The binder covers a mostly helical patch on a STAS domain-containing protein from Streptomyces. Leucine, valine and methionine give this surface its greasy character, with small serines, threonines and glycines among them, along with a few charged side chains.

The target sequence: MGLSAAVVVTAPGSPDEIAGVAPRGEFDMDASEPLAEALTAALRSPSRGTLLDLSGLTFADSTLLGLLLSTVEDHREEGRALVIAGPFASSVWRVFTVTGVVSHLPLAADRREALGRLRSDEASPHA

The starting design, a 73-residue minibinder with three helices: SEEMRRLFREFDRLLARFLEVVDDREDPDDEEVLAEDIELMEQLIRLAQMVFGDRDGSAAEMRRSLEAYVRSQ

The predicted pose of the binder on its target:
Amino acid sequence: MGLSAAVVVTAPGSPDEIAGVAPRGEFDMDASEPLAEALTAALRSPSRGTLLDLSGLTFADSTLLGLLLSTVEDHREEGRALVIAGPFASSVWRVFTVTGVVSHLPLAADRREALGRLRSDEASPHA
Amino acid sequence: SEEMRRLFREFDRLLARFLEVVDDREDPDDEEVLAEDIELMEQLIRLAQMVFGDRDGSAAEMRRSLEAYVRSQ
């Protein structure tokens, strides 16, 4: 058993900037509320979109997937772009692939790819 | 919600059990072993619908993903 995840947040001050949320460590049910609060804050901030960087997670259980699905829906409802960046720990990737939801999540292989998508999606109505 | 937390824990337990059963099976053609895989898979899909939502086509998609995992072992 490891420690709860810590969350690093970048809260932009303008609509042209990208909000960043980067949990680190092991993610389980106890870490869900802090991450959910950070993602809600990112959605409330004046930004062009949210980068959720999961590359710092060493482990996650299925509550991460539950939170990701609700986060995707929340961003869709608000018309706000969201990209979820890897690389993903094997426990995270396994849940994504076994449950068949990989194609429904806005995944990028790494932070660089994610930022490229967020910057190029500014004109997209499907955000 | 305490009910949702309980359901997520149950999903994780069942998923771990499914992976263990599939990874550890020695004879994939054994009818008793195969029936156990199918029962676990069906339980996983029902629970996934409760915790992740019942989206159109999601159960069929998850079944295909789980079946693909079984075949890959």
């Amino acid at each position: 058993m490891g420690l709860s995840a810590a969350v690093v947040v970048t809260a932009p001050g303008s609509p042209d900037e990208i909000a960043g949320v980067a949990p680190r460590g092991e993610f389980d049910m106890d870490a869900s509320e802090p991450l959910a609060e950070a993602l809600t804050a990112a959605l409330r901030s004046p930004s062009r979109g949210t980068l959720l960087d999961l590359s710092g997670l060493t482990f996650a259980d299925s509550t991460l997937l539950g939170l990701l699905l609700s986060t995707v829906e929340d961003h869709r409802e608000e018309g706000r772009a969201l990209v979820i960046a890897g690389p993903f720990a094997s426990s995270v990737w396994r849940v994504f692939t076994v449950t068949g939801v990989v194609s429904h999540l806005p995944l990028a292989a790494d932070r660089r790819e994610a930022l490229g998508r967020l910057r190029s999606d500014e004109a997209s109505p499907h955000a | 919600s305490e009910e949702m937390r309980r359901l997520f824990r149950e999903f994780d337990r069942l998923l771990a059990r499914f992976l263990e059963v599939v990874d550890d099976r020695e004879d994939p053609d054994d009818e008793e072993v195969l029936a156990e895989d199918i029962e676990l898979m069906e339980q996983l899909i029902r629970l996934a619908q409760m915790v992740f939502g019942d989206r159109d086509g999601s159960a069929a998609e998850m079944r295909r993903s789980l079946e693909a995992y079984v075949r890959s072992q």

None of these binders has been made or tested, so every structure and binding effect is a prediction. Each mutant is built from the best design so far and compared with it, and edits always refer to the binder.

## Mutant 1: E61D

If you make E61D in the starting design, predicted binding goes down. Glutamate on helix 3 rests against target G100 and hydrogen-bonds to target S103 and H104. Aspartate keeps only the H104 bond, probably because it is a carbon shorter.

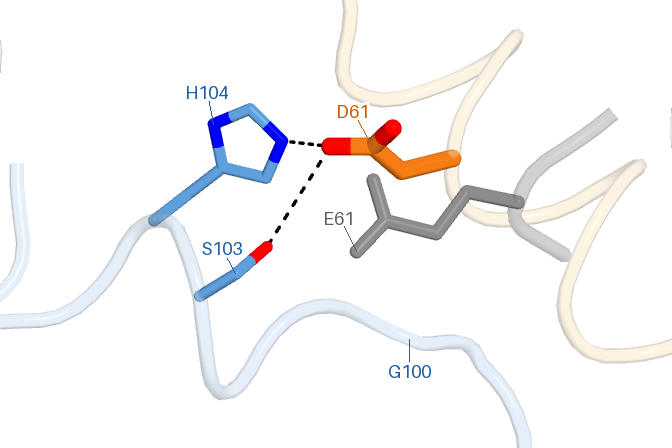
E61D beside target G100, S103 and H104, with the old side chain gray, the new one orange and target residues blue. Here and below, any dashes link polar atoms that lie close in one sampled model; the text counts only contacts that most of the models share.

## Mutant 2: F11L

The predicted affinity with F11L trails far behind that of the starting design. The phenylalanine on helix 1 lies against target S62, and with leucine the binder cannot be placed reliably. Being hydrophobic is apparently not enough here; the ring's size or shape may matter.

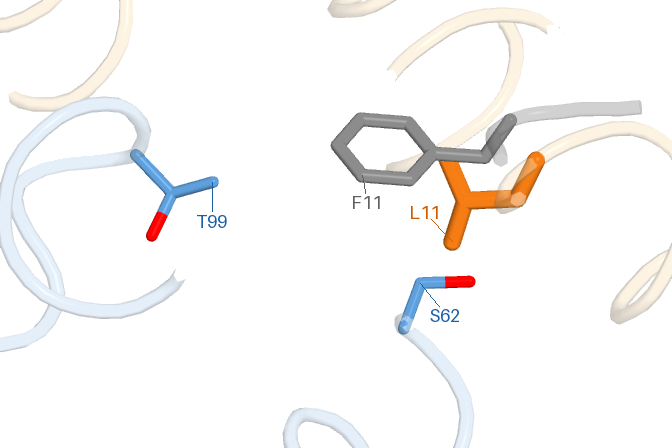
F11L near target S62 and T99.

## Mutant 3: L15M/S65E

With L15M/S65E, modelled binding comes out much weaker. Binder L15 only grazes target V95 and V98, binder S65 skims target T97 through G100, and the mutant has no dependable binding geometry. A charged glutamate may fit poorly against that uncharged stretch, but either edit could be responsible.

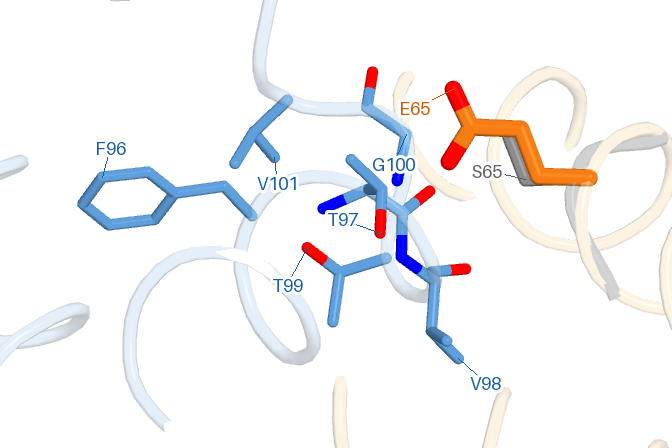
S65E laid onto the earlier design's pose, beside target F96 through V101.

## Mutant 4: F11E

Under F11E, computed affinity drops sharply. As with leucine, the ring that met target S62 is gone and no convincing complex emerges. Greasy and charged replacements both fare badly, which suggests that losing the ring is the problem.

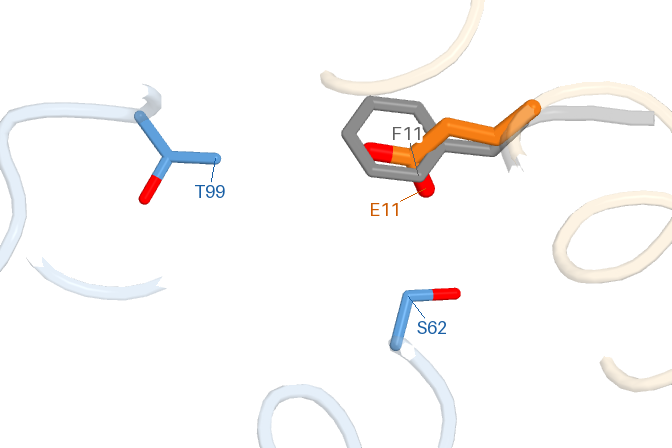
F11E laid onto the earlier design's pose, near target S62 and T99.

## Mutant 5: F8H/D56G

The binder with F8H/D56G should bind more tightly than the starting design. Binder F8 spreads across target M29, S62, T63 and G66, whereas histidine concentrates on S62, adding side-chain and backbone hydrogen bonds. In the binder's loop, D56 has no lasting contact, while glycine brushes target L69, V101 and H104.

Elsewhere, binder D23 gains a salt bridge to target R94, and binder D12 and L19 settle against target D61 and V98, respectively. A polar partner for the serine or a more flexible loop could explain the gain. The edits are not separated, and both carry forward.

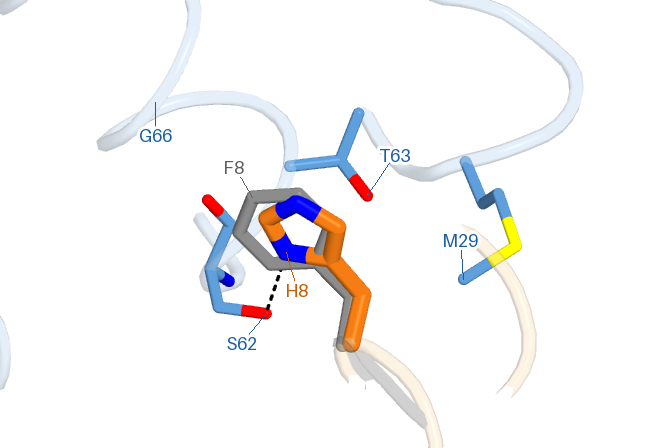
F8H with target M29, S62, T63 and G66.

## Mutant 6: Y69F

If you make Y69F, predicted binding stays about where it is. Either ring on helix 3 sits against target V98, and binder F18 now meets that valine too. The hydroxyl seems dispensable, but with no clear gain, tyrosine stays.

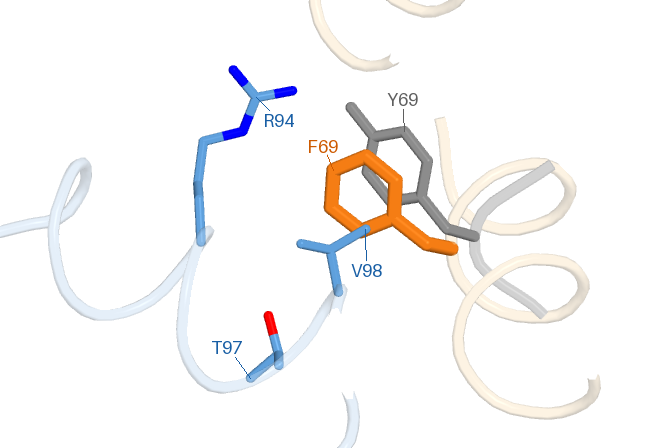
Y69F beside target R94, T97 and V98.

## Mutant 7: L15T/L19P

The computed affinity with L15T/L19P falls far short of that of the best design so far. Threonine turns a light touch on target V98 into packing and adds a backbone hydrogen bond to target R94. Proline gives up L19's hold on target V98 and merely grazes R94.

Binder S65 gains a bond to the backbone of target T97, but the salt bridge disappears, as do binder H8's backbone bond to target S62 and binder F52's contact with target L69. Proline may distort helix 1, though its effect is not isolated.

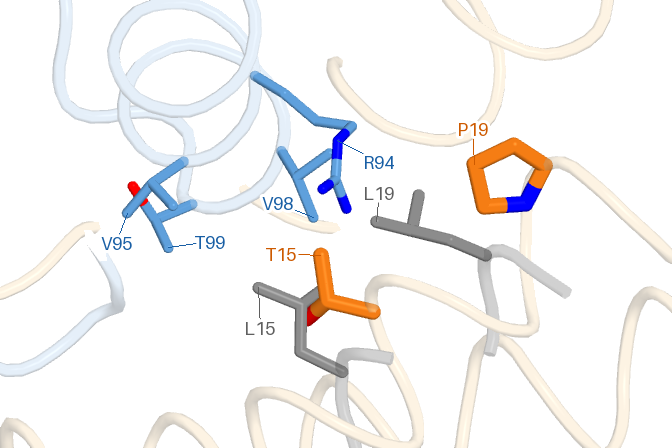
L15T/L19P with target R94, V95, V98 and T99.

## Mutant 8: V51L

With V51L, predicted binding comes out stronger than for the best design so far. Neither side chain on helix 2 keeps contact with the target, so the contacts do not explain it. Leucine favors helices more than valine does and might steady the binder itself. V51L joins F8H/D56G.

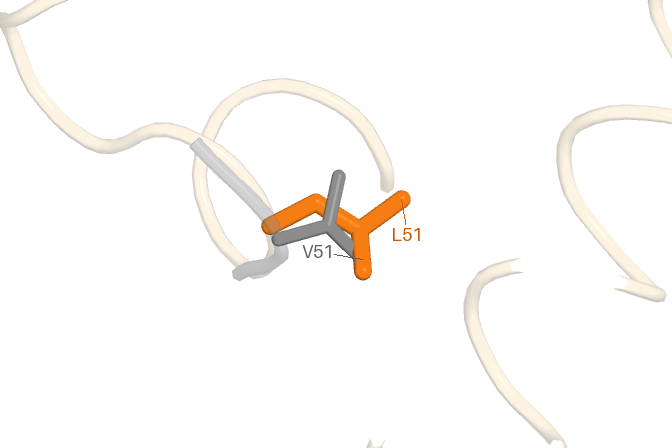
V51L, with no target residue close enough to draw.

## Mutant 9: F11Q/L15W

Under F11Q/L15W, modelled affinity falls steeply. Beforehand, binder F11 presses on target S62 and T99, and L15 lightly touches target V98 and T99; afterward, the binder's placement is uncertain. Losing F11 could be enough, judging by the earlier mutants, so tryptophan's own effect is unknown.

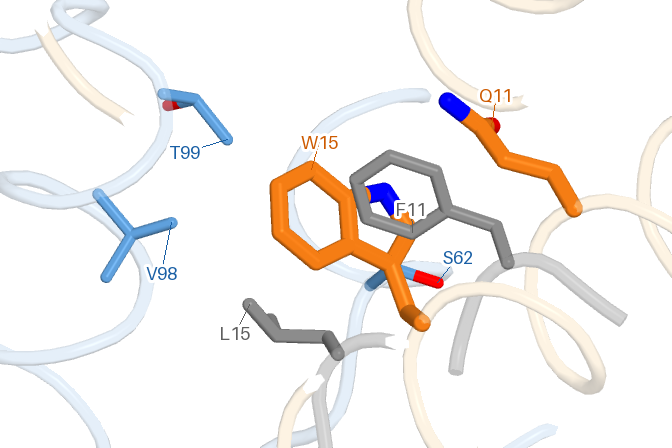
F11Q/L15W near target S62, V98 and T99.

## Mutant 10: G57P

The binder with G57P should hold the target more tightly than the best design so far. The loop glycine only skims target H104, while proline nestles against target G100 and V101, and binder F18 picks up target V98. Proline plausibly supplies a compact nonpolar surface while stiffening the loop. This edit is kept.

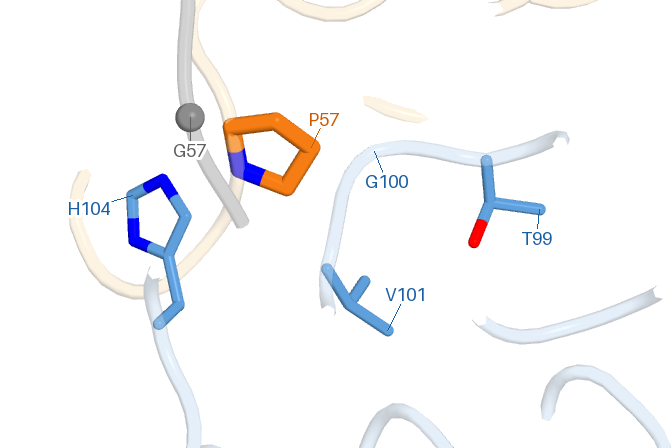
G57P beside target T99, G100, V101 and H104.

## Mutant 11: F52V

If you make F52V, predicted binding goes down a long way. Phenylalanine on helix 2 spans target S62, L65, G66 and L69, but valine reaches only L69. Glycine leaves room on a helix surface, which a large ring probably fills better.

Binder F18 also loses target V98, and binder Y69 loses its packing against target R94. A new salt bridge from binder R5 to target D30 and contact between binder P57 and target H104 do not compensate.

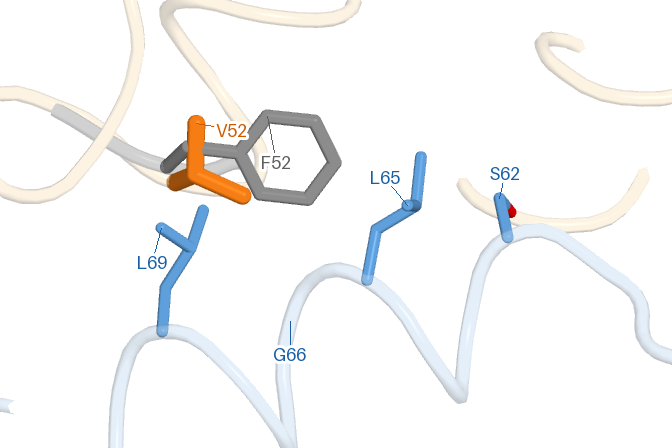
F52V with target S62, L65, G66 and L69.

## Mutant 12: F18S

The expected affinity with F18S trails that of the best design so far. The ring on helix 1 leans on target V98, whereas small, polar serine makes no lasting contact. The cost could come from that lost packing or from poorer support within the binder.

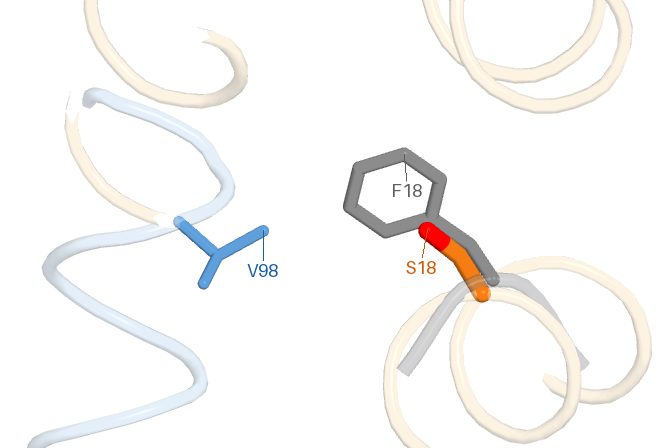
F18S near target V98.

## Mutant 13: L19Y

With L19Y, computed binding comes out about level with the best design so far. Tyrosine covers target R94 and V98 just as leucine does, although binder F52 slips off target S62. Either bulky side chain seems to serve, and leucine stays.

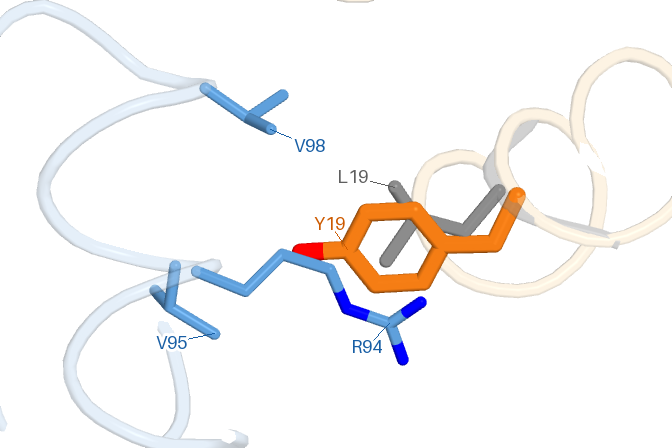
L19Y beside target R94, V95 and V98.

## Mutant 14: F52Y

Under F52Y, predicted affinity holds roughly steady. Tyrosine still lies across target L65, G66 and L69, and trades packing against target S62 for a hydrogen bond to its backbone. Together with the valine result, this suggests that the broad ring is what counts. Phenylalanine is retained.

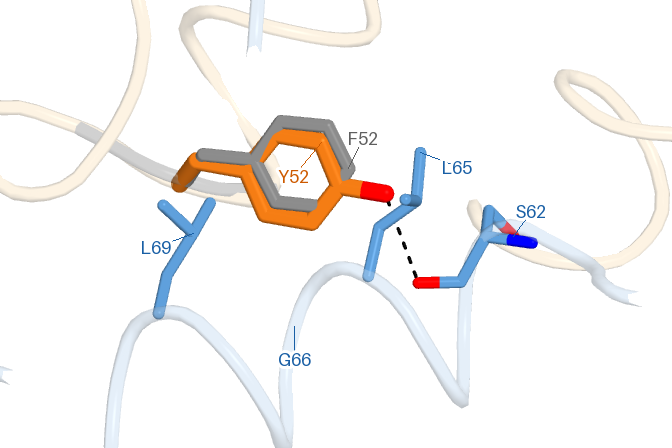
F52Y with target S62, L65, G66 and L69.

## Mutant 15: P57I

The binder with P57I should bind less tightly than the best design so far. Isoleucine keeps the contact with target V101 but loses target G100. Proline outranks both glycine and isoleucine here, perhaps because its ring holds the loop in a suitable shape.

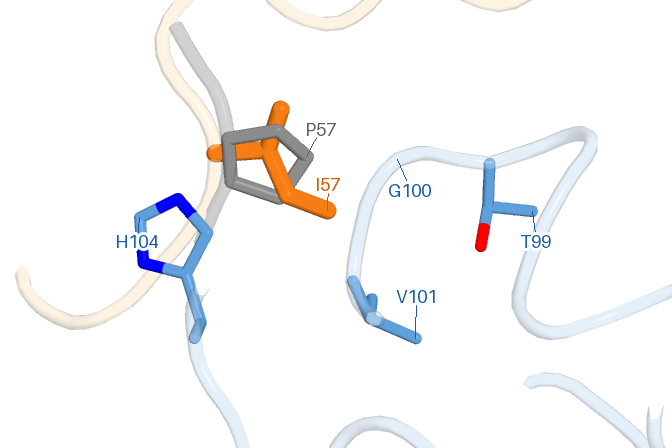
P57I near target T99, G100, V101 and H104.

## Mutant 16: L66R

If you make L66R, modelled binding stays about the same. Leucine on helix 3 touches target V98, while arginine finds no regular partner, and binder L19 also leaves V98. New contacts may offset this: binder L15 meets target T99, while target H104 gains packing from binder E61 and a backbone hydrogen bond with binder R55. The edit is not kept.

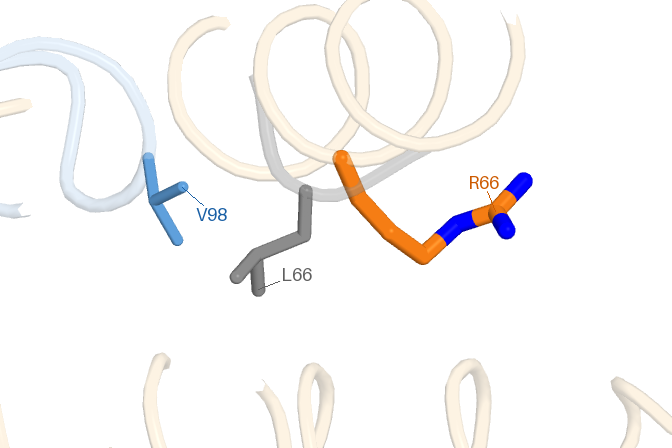
L66R beside target V98.

## Mutant 17: E3R/S65A

The predicted affinity with E3R/S65A roughly equals that of the best design so far. Binder position 3 makes no sustained contact with either charge, and alanine skims target T97 through G100 as serine does. Binder F18 loses target V98 at no evident cost, hinting that F18S disturbs more than that contact. Neither edit carries forward.

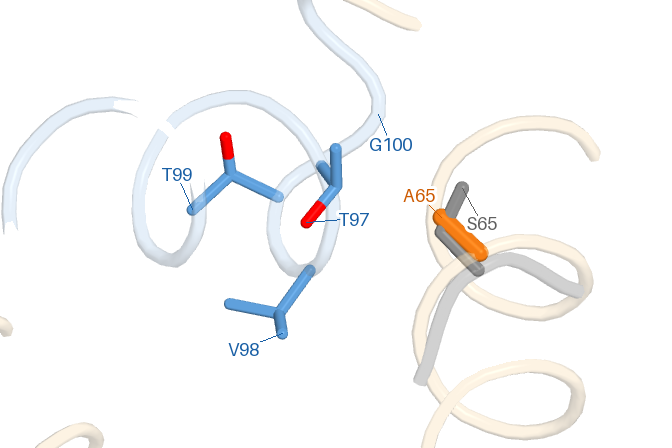
S65A with target T97, V98, T99 and G100.

## What this target wants

The best design overall carries F8H/V51L/D56G/G57P. It is predicted to bind far better than the start, with a confidently modelled interface.

Its sequence: SEEMRRLHREFDRLLARFLEVVDDREDPDDEEVLAEDIELMEQLIRLAQMLFGDRGPSAAEMRRSLEAYVRSQ

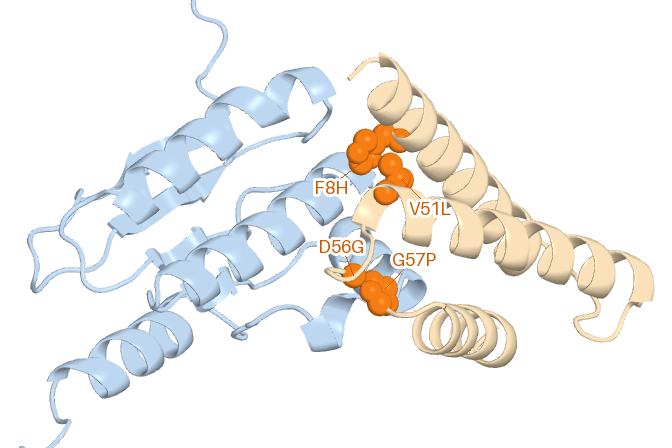
The whole final complex, with the target pale blue, the binder pale orange and side chains that differ from the start as orange spheres.

The predictions favor aromatic rings at two binder positions: phenylalanine at 11, against target S62 and T99, and phenylalanine or tyrosine at 52, across target L65, G66 and L69. Nearby, binder H8 and D12 hydrogen-bond to target S62, although H8 is only assessed together with G56, and D12 is never varied.

Around target R94 and V98, they favor bulky binder side chains: phenylalanine at 18, leucine or tyrosine at 19, and tyrosine or phenylalanine at 69, with D23 supplying a salt bridge. Toward target G100, V101 and H104, they prefer proline at binder position 57 and glutamate over aspartate at 61. Away from the interface, leucine beats valine at 51.

The changes to avoid, on these predictions, are removing the rings at binder positions 11, 18 and 52, replacing the loop proline and shortening E61. Proline at 19 and glutamate at 65 are also suspect, though each appears only alongside an edit at 15.